# Side chains at the interface of a peroxiredoxin minibinder

The target is a bacterial thioredoxin-dependent peroxiredoxin, and the binder is a helical miniprotein of 68 residues.

Target sequence: MRADESAKPAAKAPPKIGDMAEMFTLQSLDGEKVELKKLLKEGPVVVAVLRGYPGYQCPACTRQVGGYVKLADEFAKAGATVVFVYPGEAKELETRAQEFLKETELPGPLTLVLDPDQKFVTAAGLRWEALNETAYPSTFIVDSDGKVTFRKVSKSHGDRAEAADVLKALQK

Starting design: NEEERELMLARYKRRLARIVREYAPGFSEEFRERIVDDEMRYVRRNIDEISFERFAEELKEALRRAAQ

Here is the predicted structure of the unmutated complex.
């Protein structure tokens, strides 16, 4: 029986450079409402989509966040906010995100927001529909007009934009 | 040199595969292989800058915390 493969709807494509970014209003781990449109009034925003919890806390995500923490002052000097999106099932999402950041403090301008039931990553065309997957690892820079100026969307968890490369792209 | 580097990477891959098998026996073989492949991409890219022993302990801890 092959009906489910042939009936699968066409995947929504993630935004391309020059497109409007997928807007969001998501809750931070501290419970604050984070609205992309409002952040963009203060400067460009880096949106980094993490894996969430596919059955374990992903070390690649931990290393990625650590790279941004090391460069947080440089992102601030560039006038940028960095938003990490942590997707997952709503029921355990906050607990899993707290466990993920247990030993990491996010200095300004970094924040982590929750994407319950993968609603944002699905709307953005980033949902990775496979066993033990959530979203394709991806990084976007969104300018103050809401347009994507940098993107990296990967089909491998070991292949992510480095914080230093994103910072270099901001400074162009 | 390049040959010695590839031998070291092969040994690291075998060690990571053992770790994942031991610490995540409840994951499917396919999922365990994906974990190893993803981690080896990072190891290869950063071989000159990392302590593999510390890297391996971080992976063990991440897997140990996961429900089997």
């Amino acid at each position: 029986m092959r009906a489910d493969e042939s009936a699968k709807p066409a995947a929504k494509a993630p935004p391309k450079i020059g497109d409007m970014a997928e807007m969001f209003t998501l809750q931070s781990l501290d419970g604050e409402k984070v609205e992309l449109k409002k952040l963009l009034k203060e400067g460009p925003v880096v949106v980094a989509v993490l894996r969430g919890y596919p059955g374990y806390q992903c070390p690649a995500c931990t290393r990625q966040v650590g790279g941004y923490v090391k460069l947080a002052d440089e992102f601030a000097k560039a006038g940028a906010t960095v938003v990490f999106v942590y997707p997952g099932e709503a029921k355990e999402l906050e607990t899993r995100a707290q466990e993920f950041l247990k030993e990491t403090e996010l200095p300004g301008p970094l924040t982590l927001v929750l994407d319950p039931d993968q609603k944002f990553v699905t709307a953005a065309g980033l949902r990775w529909e496979a066993l033990n997957e959530t979203a394709y690892p991806s990084t976007f820079i969104v300018d103050s007009d809401g347009k994507v100026t940098f993107r990296k969307v990967s089909k491998s968890h070991g292949d992510r934009a480095e914080a230093a490369d994103v910072l270099k792209a901001l400074q162009k | 040199n390049e040959e010695e580097r590839e031998l070291m990477l092969a040994r690291y891959k075998r060690r990571l595969a053992r770790i994942v098998r031991e610490y995540a026996p409840g994951f499917s073989e396919e999922f365990r292989e994906r974990i190893v492949d993803d981690e080896m991409r990072y190891v290869r890219r950063n071989i000159d800058e990392i302590s593999f022993e510390r890297f391996a302990e971080e992976l063990k801890e991440a897997l140990r915390r996961a429900a089997q």

The binder starts with its second and third helices against a loop-rich surface. Its Phe27, Phe31, Ile35, Leu63 and Ala66 gather around the target's Tyr56. Along helix 2, Asp38, Arg41 and Arg45 hydrogen-bond to the target loop running from Ser156 to Gly158, while the binder's Glu39, Tyr42 and Phe55 meet Arg63 on a target helix.

Every structure and binding outcome here comes from computation, not experiment. Each mutant is built from and compared with the parent sequence, meaning the best binder so far.

## 1. Arginine 41 to glutamate, phenylalanine 55 to isoleucine

With these substitutions, predicted binding improves. Glu41 keeps the hydrogen bond to target Ser156 and adds one to the backbone of Gly158. On helix 3, Ile55 only grazes target Arg63, where phenylalanine rested against it. Either change could be responsible, and both enter the parent sequence.

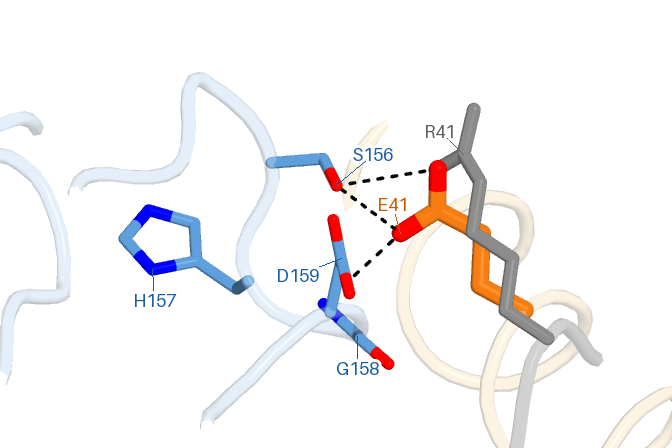
Arginine 41 to glutamate, with the old side chain gray, the new one orange and target residues Ser156 to Asp159 blue. The close-ups each come from a single predicted structure, whose polar contacts are dashed; the text goes by what most predictions agree on, which may be fewer bonds.

## 2. Glutamate 41 to arginine, tyrosine 42 to isoleucine

This mutant's predicted affinity increases. The restored Arg41 lies along target Ser156 and Gly158, and position 42 exchanges contact with target Arg63 for Ala60 and Gly158. The binder's Asp38 also regains its hydrogen bond to target Ser156, and Ile55 settles against target Arg63, so the benefit may be partly indirect. This becomes the parent sequence.

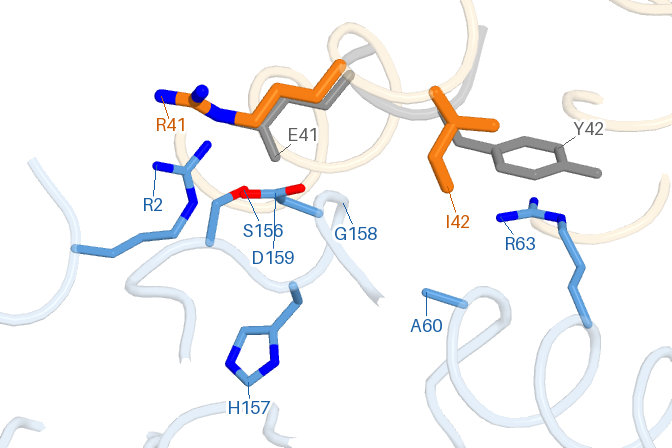
Glutamate 41 to arginine and tyrosine 42 to isoleucine, near target Ala60, Arg63, Ser156 and Gly158.

## 3. Phenylalanine 27 to leucine, arginine 41 to glutamate

The pair appears detrimental to modelled binding. In the binder's loop, Leu27 keeps contact with target Tyr56 but loses Gly55. Glu41 now sits near target Asp159, where the negative charges may repel. The binder shifts, and its Arg34 and Asp38 lose hydrogen bonds. Since Glu41 was part of an earlier improvement, its effect may depend on its neighbors. The parent sequence stands.

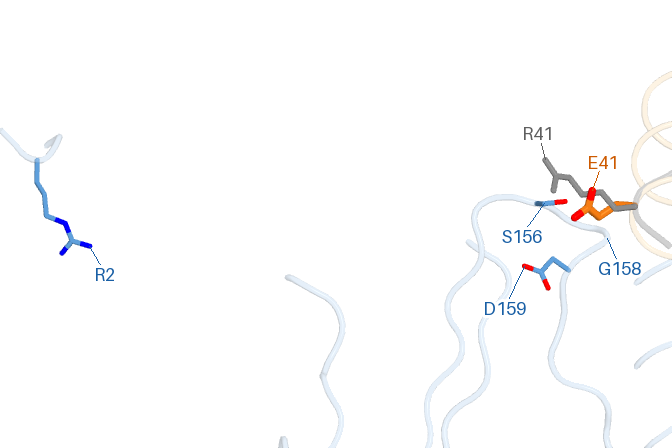
Arginine 41 to glutamate, beside target Ser156, Gly158 and Asp159.

## 4. Phenylalanine 31 to leucine, glutamate 58 to arginine

These substitutions are predicted to strongly disfavor complex formation, and neither is kept. In the parent sequence, Phe31 on helix 2 nestles against target Pro54, Tyr56 and Asn132, while Glu58 on helix 3 forms a salt bridge with target Arg63. The mutant has no reliable bound structure, but losing the ring and facing arginine with arginine are both plausible costs.

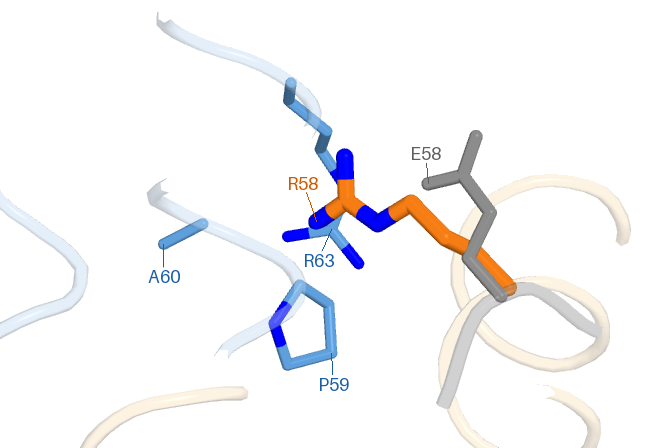
Glutamate 58 to arginine, overlaid on the parent's pose near target Pro59, Ala60 and Arg63.

## 5. Aspartate 38 to glutamate, glutamate 58 to serine

Once these changes are in the sequence, expected affinity is far lower, so both are dropped. Asp38 normally hydrogen-bonds to target Ser156 and the backbone of His157. Glutamate may be too long for that geometry, and serine cannot replace the salt bridge to target Arg63. The mutant's own placement is too uncertain to confirm either idea.

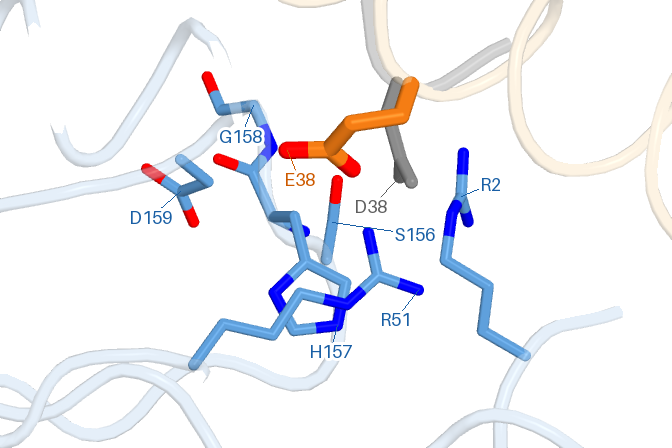
Aspartate 38 to glutamate, overlaid on the parent's pose near target Arg51, Ser156 and His157.

## 6. Phenylalanine 31 to alanine, arginine 65 to alanine

With the two alanines, computed binding suffers badly, and no convincing complex emerges. Ala31 lacks the ring that met target Tyr56. Removing Arg65 from helix 3 could relieve repulsion from target Lys102, but also gives up a salt bridge to target Glu103. The parent sequence is unchanged.

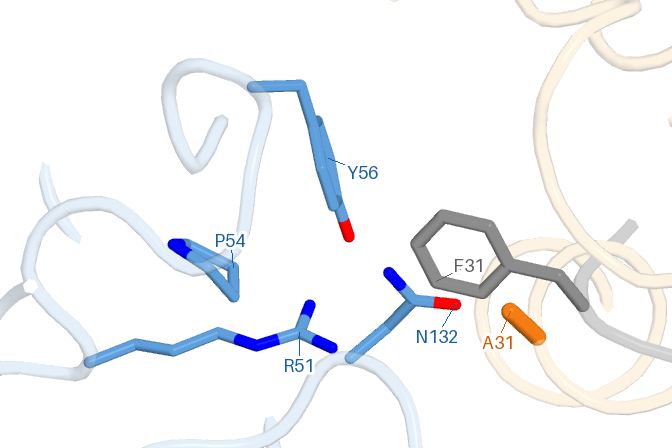
Phenylalanine 31 to alanine, among target Pro54, Tyr56 and Asn132.

## 7. Phenylalanine 31 to serine, arginine 41 to lysine

The mutant's predicted affinity falls steeply, and it is set aside. Small, polar serine is probably a poor substitute for a ring against target Pro54 and Tyr56. Lysine keeps the charge of Arg41 but may not reproduce its hydrogen bond to target Ser156. Without a dependable pose, both explanations remain inferences.

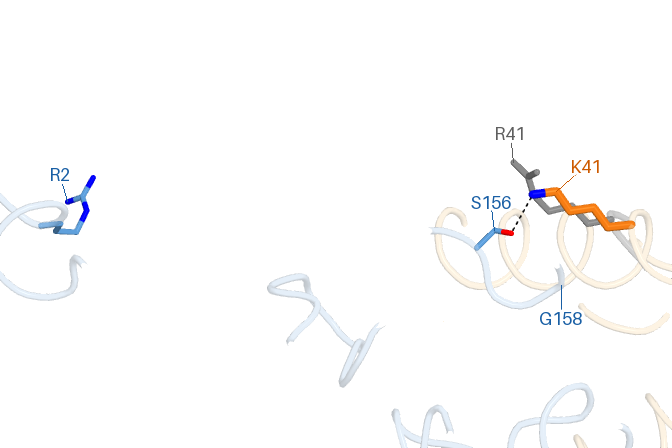
Arginine 41 to lysine, beside target Ser156 and Gly158.

## 8. Glutamate 58 to glycine, leucine 59 to phenylalanine

This combination appears highly detrimental to predicted binding and is not retained. Glycine removes the salt bridge to target Arg63 and tends to destabilize helices. Leu59 only brushes target Tyr56 and Pro59, but light contact need not mean there is room for a ring. Where the mutant would sit is unresolved.

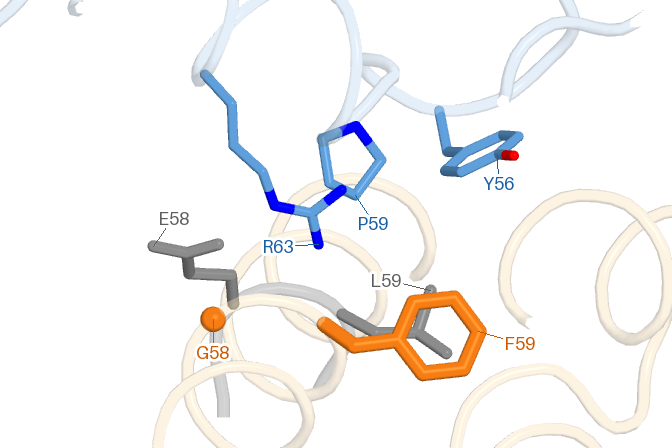
Glutamate 58 to glycine and leucine 59 to phenylalanine, overlaid on the parent's pose near target Tyr56, Pro59 and Arg63.

## 9. Arginine 65 to glutamate, alanine 66 to leucine

Modelling suggests that these changes strongly disfavor complex formation, and it finds no trustworthy arrangement. A negative charge at position 65 might suit target Lys102, but could repel target Glu103, the arginine's former partner. Ala66 already touches target Tyr56, so leucine may crowd it. Neither change carries forward.

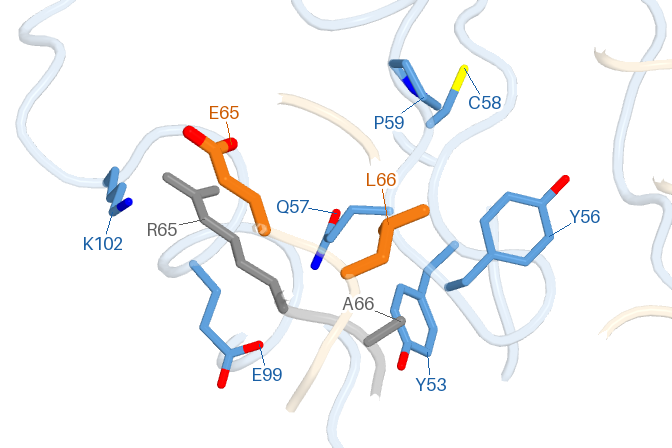
Arginine 65 to glutamate and alanine 66 to leucine, near target Tyr56, Gln57, Glu99 and Lys102.

## 10. Aspartate 38 to asparagine, glutamate 39 to phenylalanine

Once both are in place, affinity is expected to be much lower, and the parent sequence stays. Helix 2 loses two negative charges. Asparagine resembles aspartate in size but may accept hydrogen bonds from target Ser156 and His157 less well, and phenylalanine cannot form Glu39's salt bridge with target Arg63. The new contacts cannot be assigned reliably.

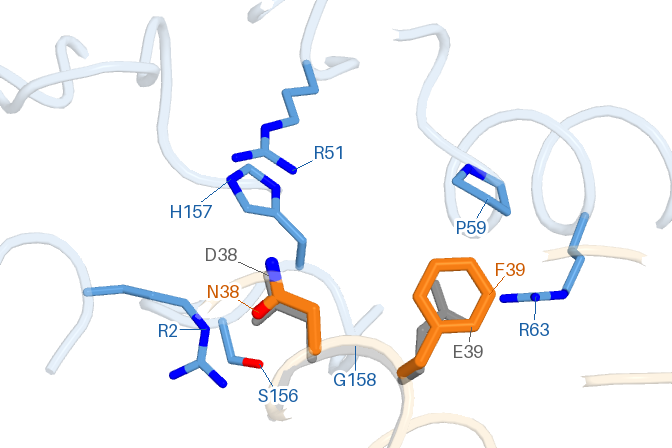
Aspartate 38 to asparagine and glutamate 39 to phenylalanine, overlaid on the parent's pose near target Arg63, Ser156 and His157.

## 11. Aspartate 38 to phenylalanine, alanine 66 to phenylalanine

For this pair, predicted binding suffers severely, with no credible bound position. Phe38 has no side-chain atoms that can replace the hydrogen bonds to target Ser156 and His157. Phe66 puts a large ring where a methyl group met target Tyr56, possibly causing a clash. Both are discarded.

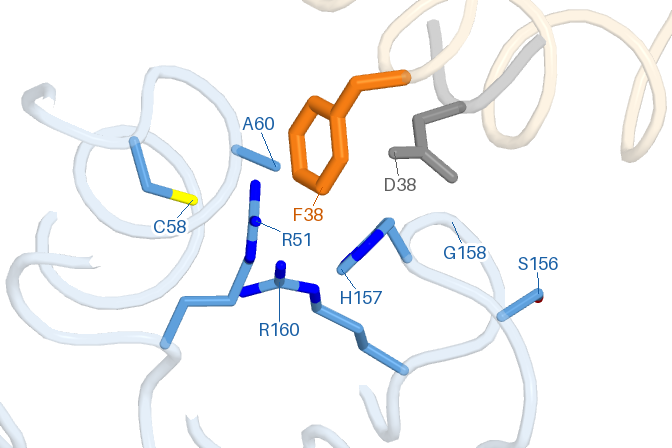
Aspartate 38 to phenylalanine, near target Arg51, Ser156, His157 and Arg160.

## 12. Phenylalanine 27 to leucine, isoleucine 42 to tyrosine

This mutant's computed affinity increases, making it the parent sequence. Tyr42 trades target Ala60 for Arg63 while keeping Gly158, and Leu27 touches target Tyr56 but not Gly55. The binder shifts: its Phe31 picks up target Gly55, its Ile35 reaches Pro59 and its Arg45 meets Asp159. Some contacts lapse, including Arg34's hydrogen bond to target Asn132.

Leu27 also appeared in the less favorable mutant 3, and Tyr42 was removed in the favorable mutant 2, so the benefit probably depends on the combination.

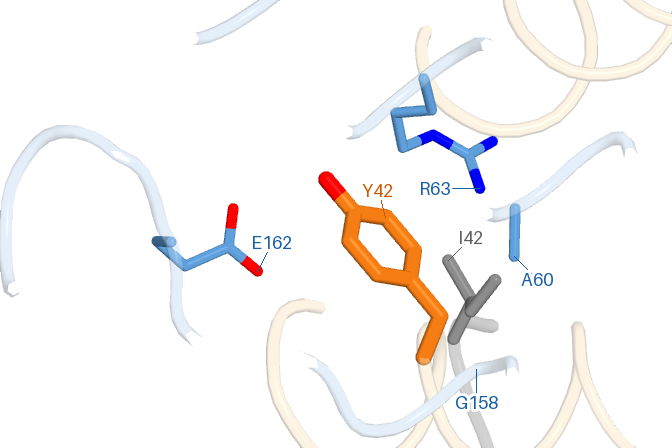
Isoleucine 42 to tyrosine, near target Ala60, Arg63 and Gly158.

## 13. Arginine 45 to alanine, isoleucine 55 to tryptophan

These substitutions appear very damaging to modelled binding and are left behind. Although close to target Lys152, Arg45 forms salt bridges with target Asp159 and Glu162 and hydrogen-bonds to the backbone of Gly158 and Arg160. Alanine can do none of this, and tryptophan may be too bulky beside target Arg63. No firm pose is available to check.

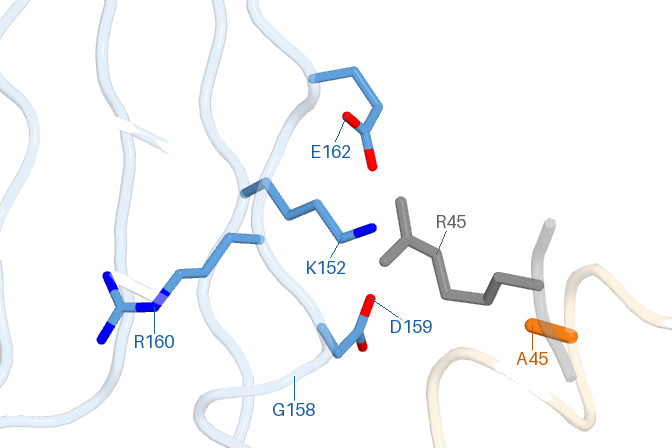
Arginine 45 to alanine, overlaid on the parent's pose near target Lys152, Asp159, Arg160 and Glu162.

## 14. Glutamate 58 to aspartate, leucine 59 to arginine

The pair is expected to heavily disfavor complex formation, and the binder's position becomes uncertain. The shorter aspartate may not reach target Arg63. Leu59 rests on target Pro59 in the current parent sequence, so arginine would bring charge to a nonpolar contact. Neither is adopted.

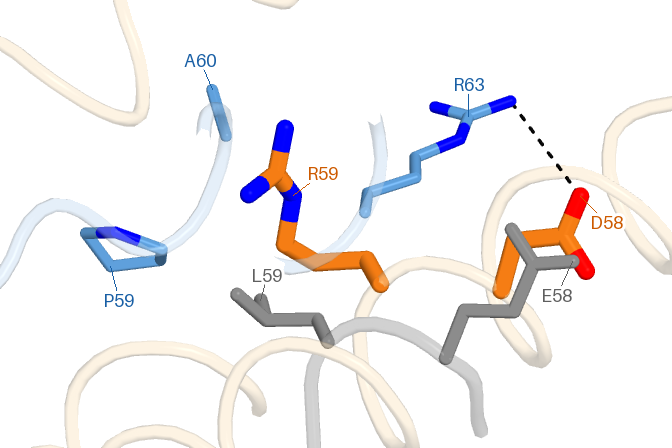
Glutamate 58 to aspartate and leucine 59 to arginine, beside target Pro59, Ala60 and Arg63.

## 15. Phenylalanine 31 to isoleucine, glutamate 58 to aspartate

With these residues in the sequence, predicted affinity is far lower, and no well-defined complex results. Isoleucine is hydrophobic, but may not cover target Gly55, Tyr56 and Asn132 as the flat ring does. Asp58 again shortens the side chain that pairs with target Arg63. The parent sequence holds.

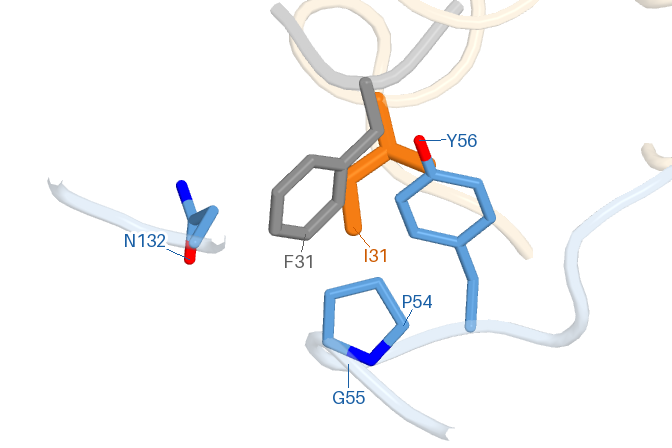
Phenylalanine 31 to isoleucine, among target Pro54, Gly55, Tyr56 and Asn132.

## 16. Leucine 59 to valine, arginine 65 to valine

With two valines, computed binding suffers greatly, although a bound structure is still predicted. Val59 only skims target Pro59 and Arg63, and position 65 swaps a hydrogen bond to target Thr104 for contact with Glu99. The binder's Leu63 regains target Tyr56, but its Phe31 loses Gly55 and its Ile35 loses Pro59. A looser fit may explain the drop, and the mutant is not kept.

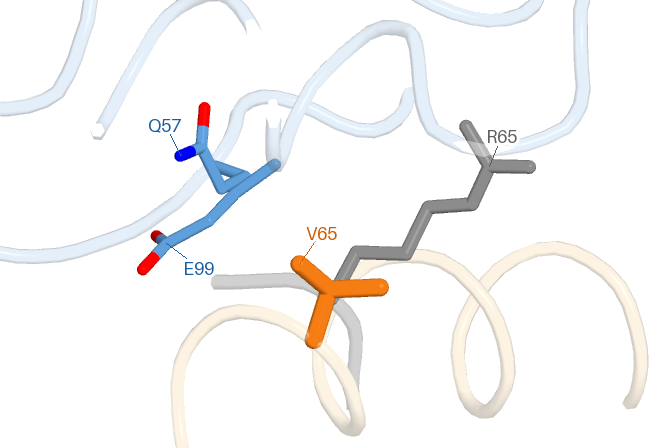
Arginine 65 to valine near target Gln57 and Glu99, with the parent overlaid on the mutant's pose.

## 17. Aspartate 38 to glutamate, glutamate 39 to methionine

The mutant's expected affinity decreases sharply, leaving the parent sequence in place. Lengthening Asp38 may disturb its hydrogen bonds to target Ser156 and His157, while neutral methionine forfeits the salt bridge to target Arg63. This reading rests on the old contacts, since the mutant cannot be placed with confidence.

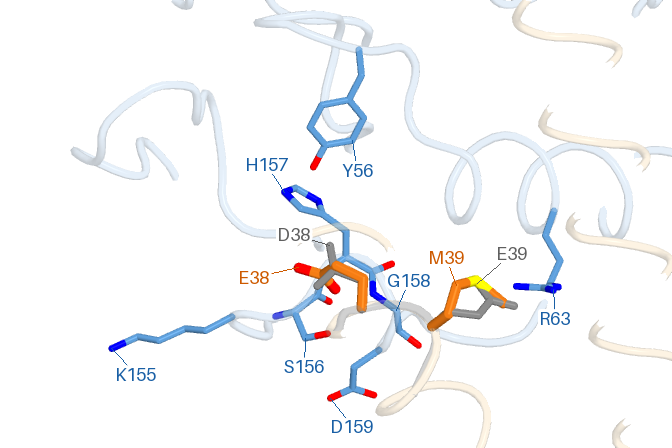
Aspartate 38 to glutamate and glutamate 39 to methionine, overlaid on the parent's pose near target Arg63, Ser156 and His157.

## What this target wants from a binder

The best design overall is mutant 12: NEEERELMLARYKRRLARIVREYAPGLSEEFRERIVDDEMRYVRRNIDEISFERIAEELKEALRRAAQ

It ranks far above the starting design and has a confidently predicted interface. Because positions 41 and 42 return to their starting residues, the only differences are phenylalanine 27 to leucine and phenylalanine 55 to isoleucine. Their own contacts are modest and do not explain the size of the gain.

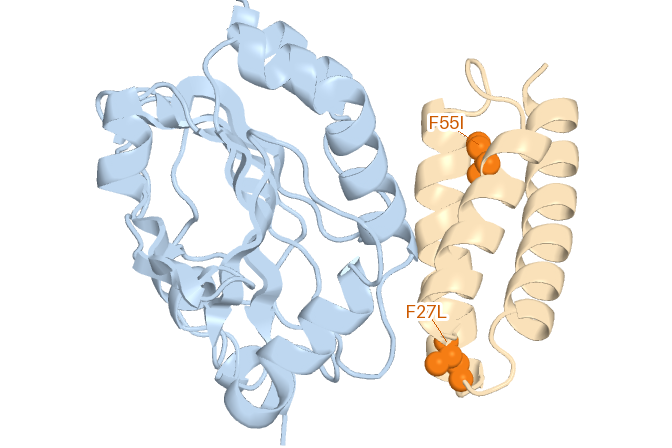
The final complex, with the target pale blue, the binder pale orange and the substituted Leu27 and Ile55 as orange spheres.

The predictions favor a hydrophobic patch over target Tyr56 and Pro59, built from the binder's aromatic Phe31 and aliphatic Leu27, Ile35, Leu59 and Leu63, with small alanines at 62 and 66.

Along the target loop from Ser156 to Glu162, they favor polar binder side chains: a short Asp38 to accept hydrogen bonds, and Arg41 and Arg45 to pair with the loop's acidic residues. Target Arg63 is best matched by the binder's Glu39 and Glu58, with Tyr42 and Ile55 alongside. Binder positions 41 and 42 each allow more than one residue, depending on context.

The predictions disfavor mutants that remove the ring at 31, lengthen or neutralize Asp38, replace either of those glutamates, Leu59, Arg45 or Arg65, enlarge Ala66, or put tryptophan at 55. Every mutant carries two substitutions, so these warnings are firmest at positions 31, 38, 58 and 59, where several different replacements all accompany much weaker predicted binding.